Point mutants of a nanobody designed against an Anoxybacillus antibiotic biosynthesis monooxygenase

Target, antibiotic biosynthesis monooxygenase from Anoxybacillus (possibly a single domain): MKTYRVCWNSFVEDGSVLQGRSLVYAHSPEEAIKQVITKKMKEYRLRPEWMRIESVLELQDLHESENGTDD

Starting binder, a nanobody (VHH): ELQLVESGGGLVQAGGSLTVSCAASGRSISYFAMAWSRQAPGKERELVAGIDILDITNYADTVKGRFTISRDNAKNTLYLQMNSLKPEDTAMYYCAASRSVRARGLEEFEYWGQGTQVTVSG

Computed backbone of the complex, before any changes:
């Protein structure tokens, strides 16, 4: 597993924009993106049409642990 | 920068099948909602099939049950399998991508290919 930084933003119900940088532990960038989308949509009650992925960066492999962290 | 190139278009008889492909370069398509649109001569471009970042698909009513969108992230390629083709399916077919997790309208797509022509005779 590898550590990814996913940068994303989303509109929210009041019309403002929420910005985020999430760190996740995943097997691939696709898995990392899906984890962030699922978690953040639930956490902030976002609609998929509001949310955008800006970038995904694989960080150097610093850990082989089971940690997947949000943020 | 993401670039999209369609291929696989051609002439096919009504009732036939055809697969068109969209090869992506510069960036991985796994970061994008993807879609196929089409434009017949003298008509407005319309979305026909989409697949969001979570791999949830959607289809225009006119193609539902006949067309299947899919993607292969390892090959960085989007596909449209078209079955039971009708003359009304004749159009230039375009591949499109959006940074939105799910995109529902043409205006939400930032990246477009040049298109591949599909012509259905019969």
């Amino acid at each position: 597993m590898k550590t990814y930084r996913v940068c994303w933003n989303s509109f929210v119900e009041d019309g403002s924009v929420l910005q985020g940088r999430s760190l996740v532990y995943a097997h691939s960038p696709e898995e990392a993106i899906k984890q962030v989308i699922t978690k953040k949509m639930k956490e902030y009650r976002l609609r998929p049409e509001w949310m955008r992925i800006e970038s995904v960066l694989e960080l150097q492999d610093l850990h082989e642990s089971e940690n997947g962290t949000d943020d | 920068e993401l670039q999209l190139v369609e291929s696989g278009g051609g002439l096919v008889q009504a009732g036939g099948s055809l697969t068109v492909s969209c090869a992506a370069s510069g960036r991985s398509i796994s970061y994008f909602a993807m879609a196929w649109s089409r434009q017949a001569p003298g008509k407005e471009r319309e979305l026909v099939a989409g697949i969001d970042i979570l791999d949830i698909t959607n289809y225009a009513d006119t193609v539902k049950g006949r067309f299947t969108i899919s993607r292969d992230n390892a090959k960085n390629t989007l596909y449209l399998q078209m079955n039971s083709l009708k003359p009304e399916d004749t159009a230039m077919y375009y591949c499109a991508a959006s940074r939105s997790v799910r995109a529902r309208g043409l205006e939400e797509f930032e990246y477009w290919g040049q298109g591949t022509q599909v012509t259905v005779s019969g």

The site on the target combines helix and strand. A helical face presents Pro29, Glu30, Ile33, Lys34, Ile37 and Thr38. Beside it, a short helical segment containing Pro48 and Glu49 leads into a strand bearing Met51, Arg52, Ile53, Glu54 and Val56. In the starting design, the binder's CDR1 loop lies near target Pro29 and Glu30, CDR2 meets Lys34 and Ile37, and CDR3 follows the stretch from Pro48 to Glu54. Residues are numbered sequentially along each chain, without an antibody numbering scheme.

All structures and binding outcomes here are computational estimates, and none has been measured. Each mutant is made from, and compared with, the best design so far.

(1) Against the starting design, Val101Phe is predicted to leave the nanobody a far poorer binder. Val101, in CDR3, rests against target Ile37, Pro48 and Met51, and its backbone hydrogen-bonds to that of Met51. The mutant cannot be placed reliably on the target, so its contacts are unknown. A plausible inference is that the aromatic ring is too large for the space valine fills and disrupts the backbone pairing. Val101 is retained.

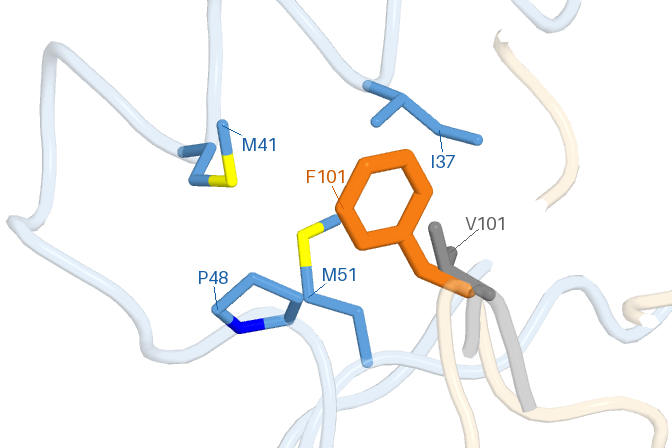
Val101Phe with target Ile37, Met41, Pro48 and Met51, showing the old side chain in gray, the new one in orange and the target residues in blue. Dashes in these pictures mark polar contacts in a single prediction; the description keeps to bonds found in a majority of the models.

(2) For the Ser100Gly mutant, the predicted binding affinity declines. Ser100, in CDR3, forms a hydrogen bond with target Arg52, whereas glycine only grazes Met51 and Arg52. The lost bond may contribute, as may the flexibility of glycine, which could make the loop costlier to hold in its bound shape. Serine stays.

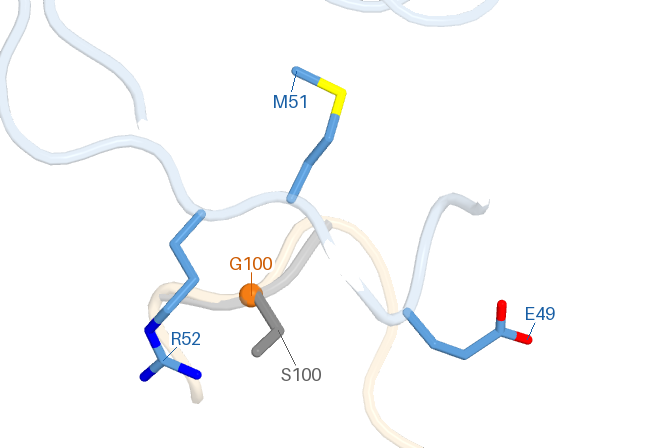
Ser100Gly with target Glu49, Met51 and Arg52.

(3) The computed effect of Ser100Glu on binding is strongly unfavorable. The serine that bonds to target Arg52 is removed, and no dependable model of the complex results. Although a glutamate might in principle pair with Arg52, target Glu49 is also close. Repulsion or the burial of a negative charge could therefore be responsible, but there are no contacts to confirm either. The starting design remains the best so far.

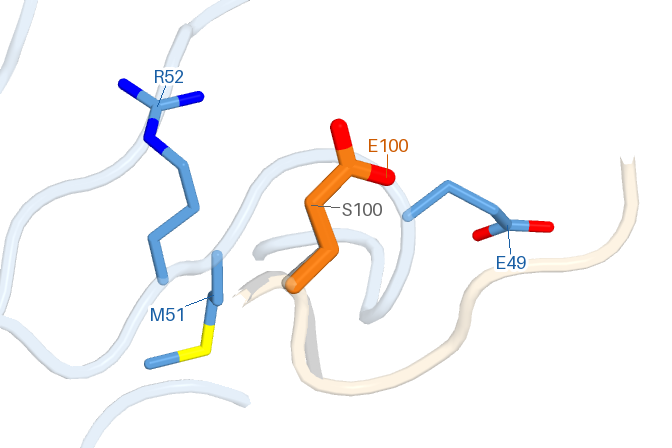
Ser100Glu with target Glu49, Met51 and Arg52.

(4) With Arg27Ile, modelled affinity for the target is roughly maintained. Arg27, in CDR1, makes only glancing contact with target Glu54, and isoleucine finds no lasting partner. Binder Tyr31 also loses its contact with target Val56. Neither interaction appears to contribute much, and the mutation is not carried forward.

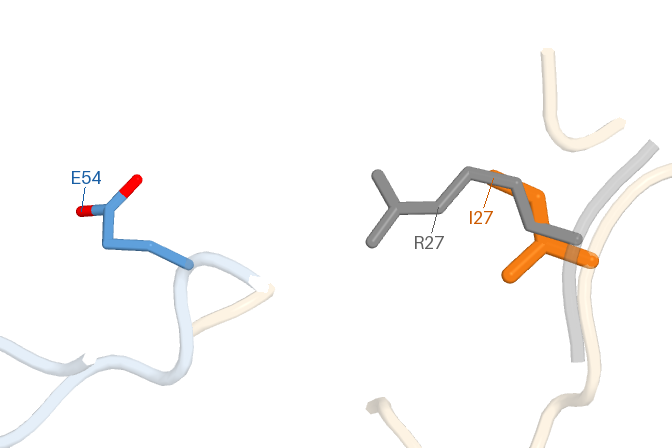
Arg27Ile with target Glu54.

(5) The grip of the Tyr31Val mutant on the target is predicted to tighten. In CDR1, tyrosine lies across target Pro29, Ile33 and Val56, while valine sits against target Ile53. CDR3 adjusts as well: binder Ser100 gains a hydrogen bond to the backbone of target Glu49, binder Val101 gains a backbone bond with target Pro48, and binder Arg99 loses its backbone bond with target Ile53. The smaller nonpolar side chain may let the loops settle more favorably against the site. Tyr31Val is carried forward.

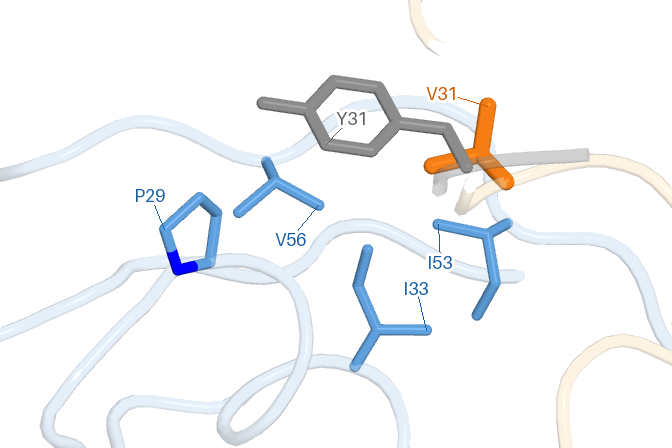
Tyr31Val with target Pro29, Ile33, Ile53 and Val56.

(6) If the binder undergoes Ile53Leu, its complex with the target is expected to form more readily. The original CDR2 isoleucine contacts target Ile37. Leucine keeps that contact and also reaches the target's own Ile53. Because the two side chains are isomers, the gain probably reflects shape: branching farther from the backbone seems to help leucine span the nonpolar surface between helix and strand. Ile53Leu joins Tyr31Val in the best design so far.

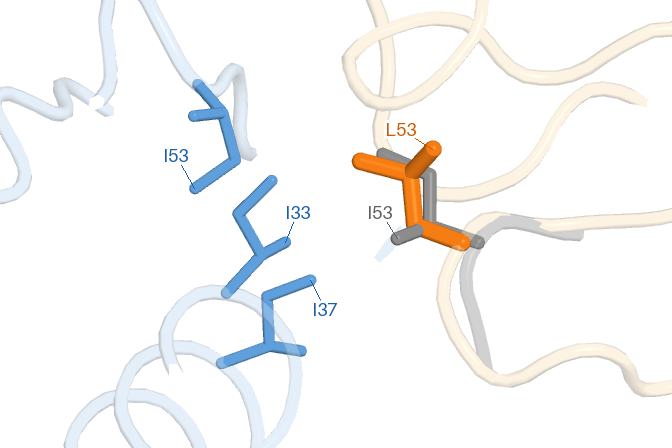
Binder Ile53Leu with target Ile33, Ile37 and Ile53.

(7) Against the best design so far, Ser30Leu is predicted to make the nanobody a better binder. Serine at this CDR1 position touches only target Glu30, while leucine covers Pro29, Glu30 and Ile33. In addition, binder Leu53 now meets target Ile33, and binder Arg99 recovers a salt bridge with target Glu54 that is also seen in the starting design. The likely benefit is a more continuous hydrophobic patch over the helix. Ser30Leu is carried forward with Tyr31Val + Ile53Leu.

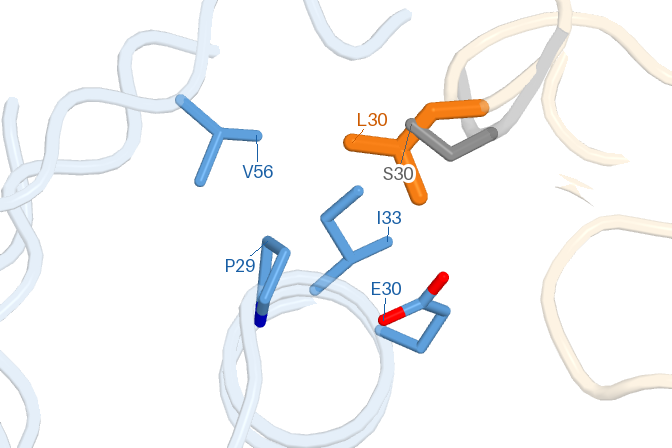
Ser30Leu with target Pro29, Glu30, Ile33 and Val56.

(8) For the Phe109Tyr mutant, the computed binding affinity holds about steady. Neither aromatic residue at this CDR3 position makes persistent contact with the target, so the added hydroxyl apparently has nothing to engage across the interface. Phe109 is retained.

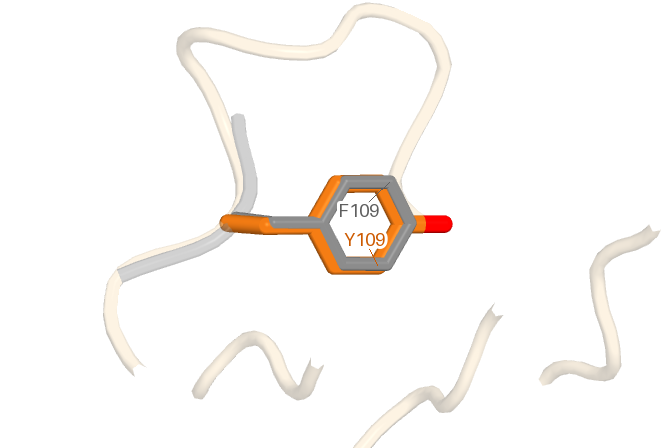
Phe109Tyr, with no target residue near enough to be drawn.

(9) The predicted effect of Arg27Asn on binding is essentially null. Asparagine gives up the faint contact between this CDR1 position and target Glu54. Elsewhere, binder Asp55 settles against target Lys34, and the salt bridge from binder Arg99 to target Glu54 is lost. These shifts may be minor or may offset each other. The mutation is not kept.

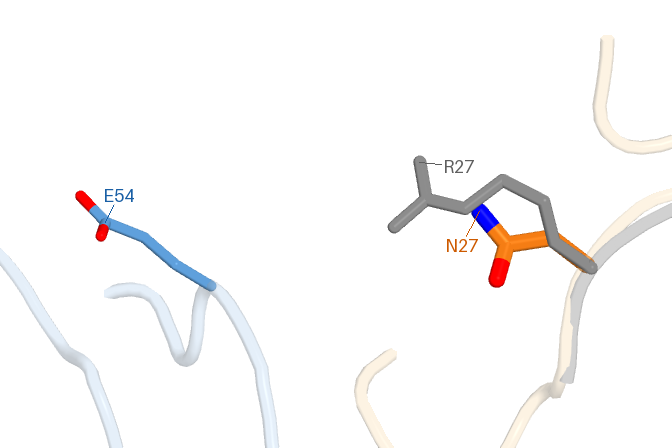
Arg27Asn with target Glu54.

(10) With Arg99Phe, predicted affinity for the target is largely maintained. Arg99, in CDR3, forms a salt bridge with target Glu54 but also lies against the like-charged target Arg52. Phenylalanine preserves the contact with Arg52 and loses the bridge, and binder Glu110 loses its own salt bridge with Arg52. Relief of charge repulsion may roughly balance the lost ion pairs. Arg99 stays.

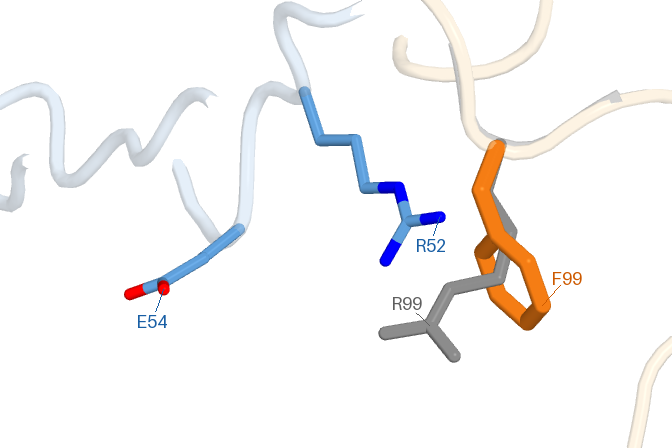
Arg99Phe with target Arg52 and Glu54.

(11) The modelled grip of the Leu53His mutant on the target loosens greatly. Histidine at this CDR2 position touches the same target residues as leucine: Ile33, Ile37 and Ile53. The surrounding changes are mixed. Binder Arg27 and Arg99 gain hydrogen bonds to the backbone of target Glu54 and Ile53, respectively. Binder Val101 gains contact with target Ile53 but loses its backbone bond with Pro48, and binder framework residue Asn73 no longer rests against target Glu30. The contacts alone do not explain so large a decline, which may reflect the cost of burying a polar imidazole among isoleucines. Leu53 is retained.

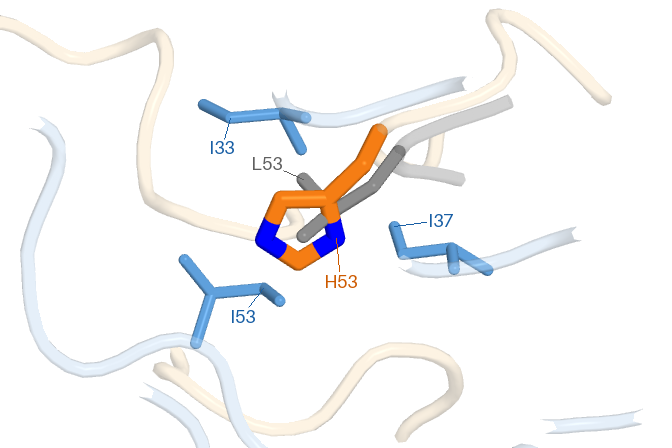
Binder Leu53His with target Ile33, Ile37 and Ile53.

(12) If the binder undergoes Ser100Ala, its complex with the target is expected to form about as readily. In the best design so far, Ser100 lies against target Glu49 and hydrogen-bonds to its backbone. Alanine keeps the contact without the bond, suggesting that the hydroxyl is dispensable here. This fits flexibility as the drawback of glycine, although Ser100Gly is assessed in a different background. Serine stays.

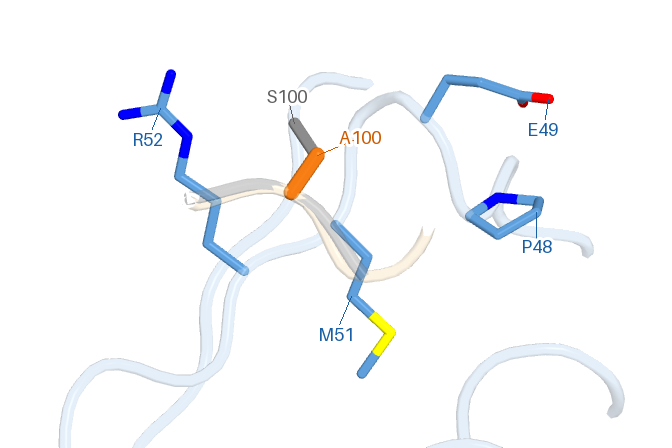
Ser100Ala with target Pro48, Glu49, Met51 and Arg52.

(13) Against the best design so far, Ser100Arg is predicted to leave binding about unchanged. Like serine, arginine hydrogen-bonds to the backbone of target Glu49, but it brings a positive charge close to target Arg52, and binder Val101 loses its backbone bond with target Pro48. Tolerance of so long a side chain suggests that charge matters more than size in Ser100Glu, again allowing for the different background. The mutation is not carried forward.

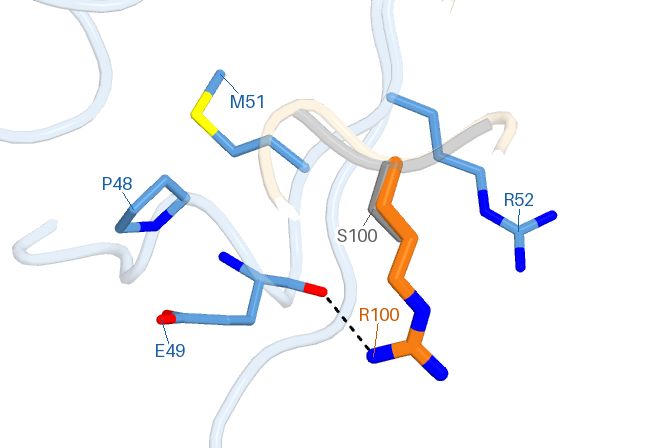
Ser100Arg with target Pro48, Glu49, Met51 and Arg52.

(14) For the Arg102Lys mutant, the modelled binding affinity holds roughly steady. Both residues at this CDR3 position lean on target Pro48 and form a main-chain hydrogen bond with it. Lysine preserves the positive charge and a long aliphatic stem, which probably explains why the exchange matters little. Arg102 is retained.

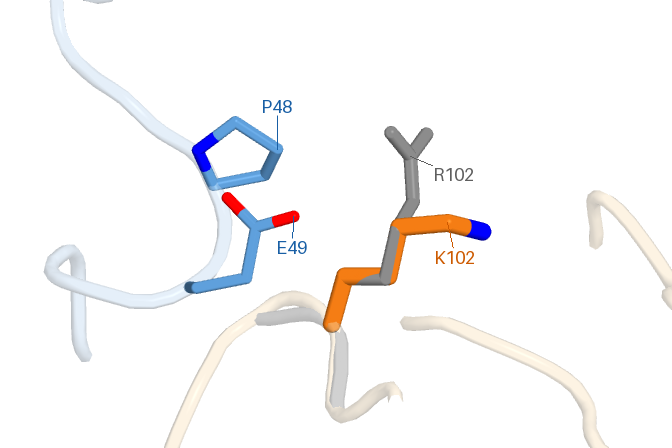
Arg102Lys with target Pro48 and Glu49.

(15) The computed effect of Arg27His on binding is close to null. Histidine lacks arginine's marginal contact with target Glu54 and makes no stable contact in its place. As with asparagine, binder Asp55 comes to rest against target Lys34 while binder Arg99 loses its salt bridge with target Glu54. The similar outcomes for isoleucine, asparagine and histidine suggest that this CDR1 position is peripheral. Arg27 stays.

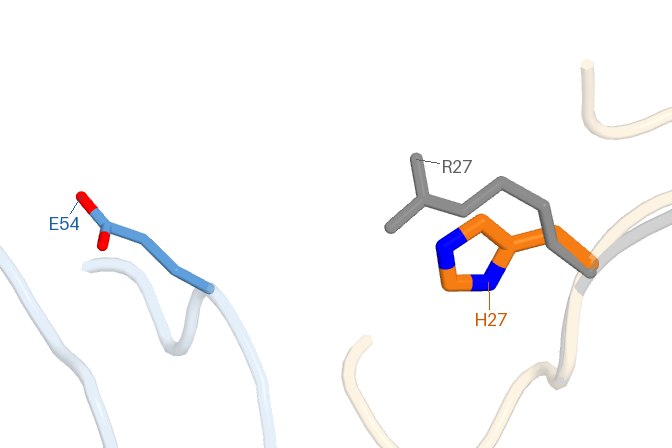
Arg27His with target Glu54.

(16) With Leu54Tyr, predicted affinity for the target worsens. Leu54, in CDR2, lies against target Lys34 and Ile37. Tyrosine keeps the Ile37 contact and hydrogen-bonds to both the backbone and side chain of target Thr38, but it gives up Lys34. The salt bridge between binder Glu110 and target Arg52 also disappears. The new hydrogen bonds, which must compete with water, apparently do not repay these losses. Leu54 is retained.

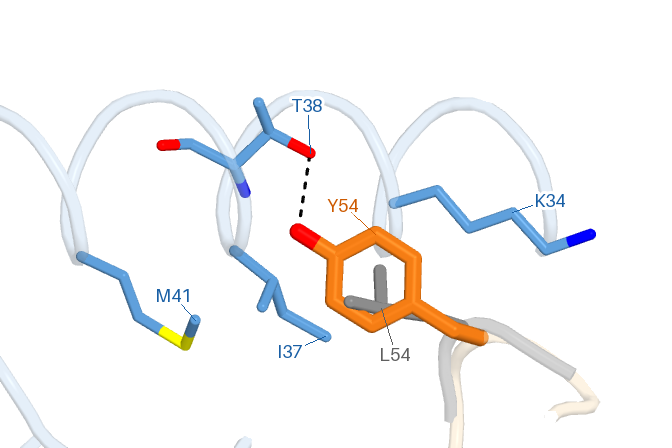
Leu54Tyr with target Lys34, Ile37, Thr38 and Met41.

(17) The predicted grip of the Glu108Asn mutant neither tightens nor loosens appreciably. Glu108, in CDR3, only brushes target Glu49, and asparagine has no consistent target contact. Any repulsion between the two glutamates is probably too weak for its removal to matter. The mutation is not kept.

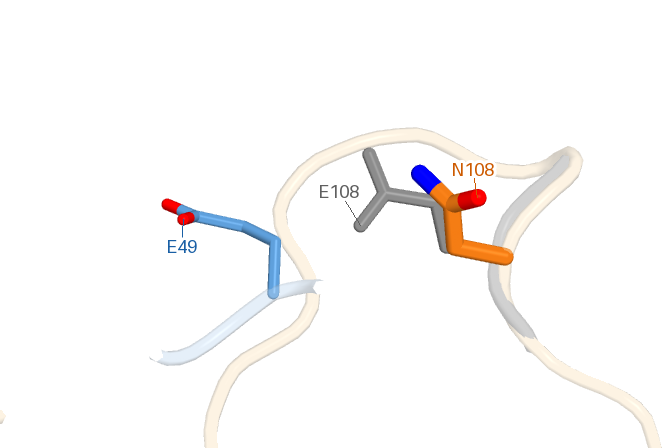
Glu108Asn with target Glu49.

The best design overall is Ser30Leu + Tyr31Val + Ile53Leu. It is predicted to bind far better than the starting design, and its interface is modelled with confidence.

Final binder sequence: ELQLVESGGGLVQAGGSLTVSCAASGRSILVFAMAWSRQAPGKERELVAGIDLLDITNYADTVKGRFTISRDNAKNTLYLQMNSLKPEDTAMYYCAASRSVRARGLEEFEYWGQGTQVTVSG

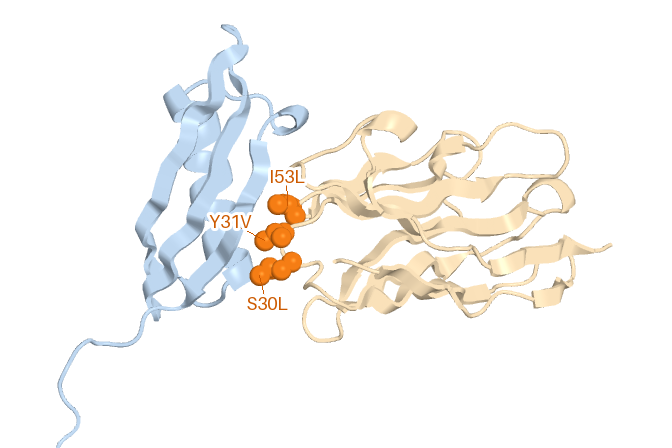
The whole final complex, with the target in pale blue, the binder in pale orange and the side chains of Ser30Leu + Tyr31Val + Ile53Leu as orange spheres.

For this target, the predictions favor aliphatic side chains over the nonpolar surface formed by target Pro29, Ile33, Ile37 and Ile53. In the binder, Leu30 covers the beginning of the helix, Val31 meets the strand, Leu53 spans helix and strand, and Leu54 lies against target Lys34 and Ile37. Fit appears to count for more than size alone, since the favored mutations enlarge position 30, shrink position 31 and reshape position 53.

In CDR3, the predictions favor a compact valine at position 101, with backbone hydrogen bonds to target Pro48 and Met51. Beside it, position 102 accepts arginine or lysine, and position 100 accepts serine, alanine or arginine. Polar contacts border this core: binder Asp55, Arg99 and Glu110 form salt bridges with target Lys34, Glu54 and Arg52, respectively, and binder Asn73 hydrogen-bonds to target Glu30. Of these binder residues only Arg99 is mutated, and phenylalanine serves about as well. The substitutions examined at binder positions 27, 108 and 109 make little predicted difference.

The predictions weigh most heavily against phenylalanine at binder position 101, glutamate at 100 and histidine at 53. They also disfavor glycine at 100 and tyrosine at 54, even though that tyrosine adds hydrogen bonds. Overall, they favor a closely fitted aliphatic patch from CDR1 and CDR2, next to a CDR3 loop whose backbone stays paired with the target.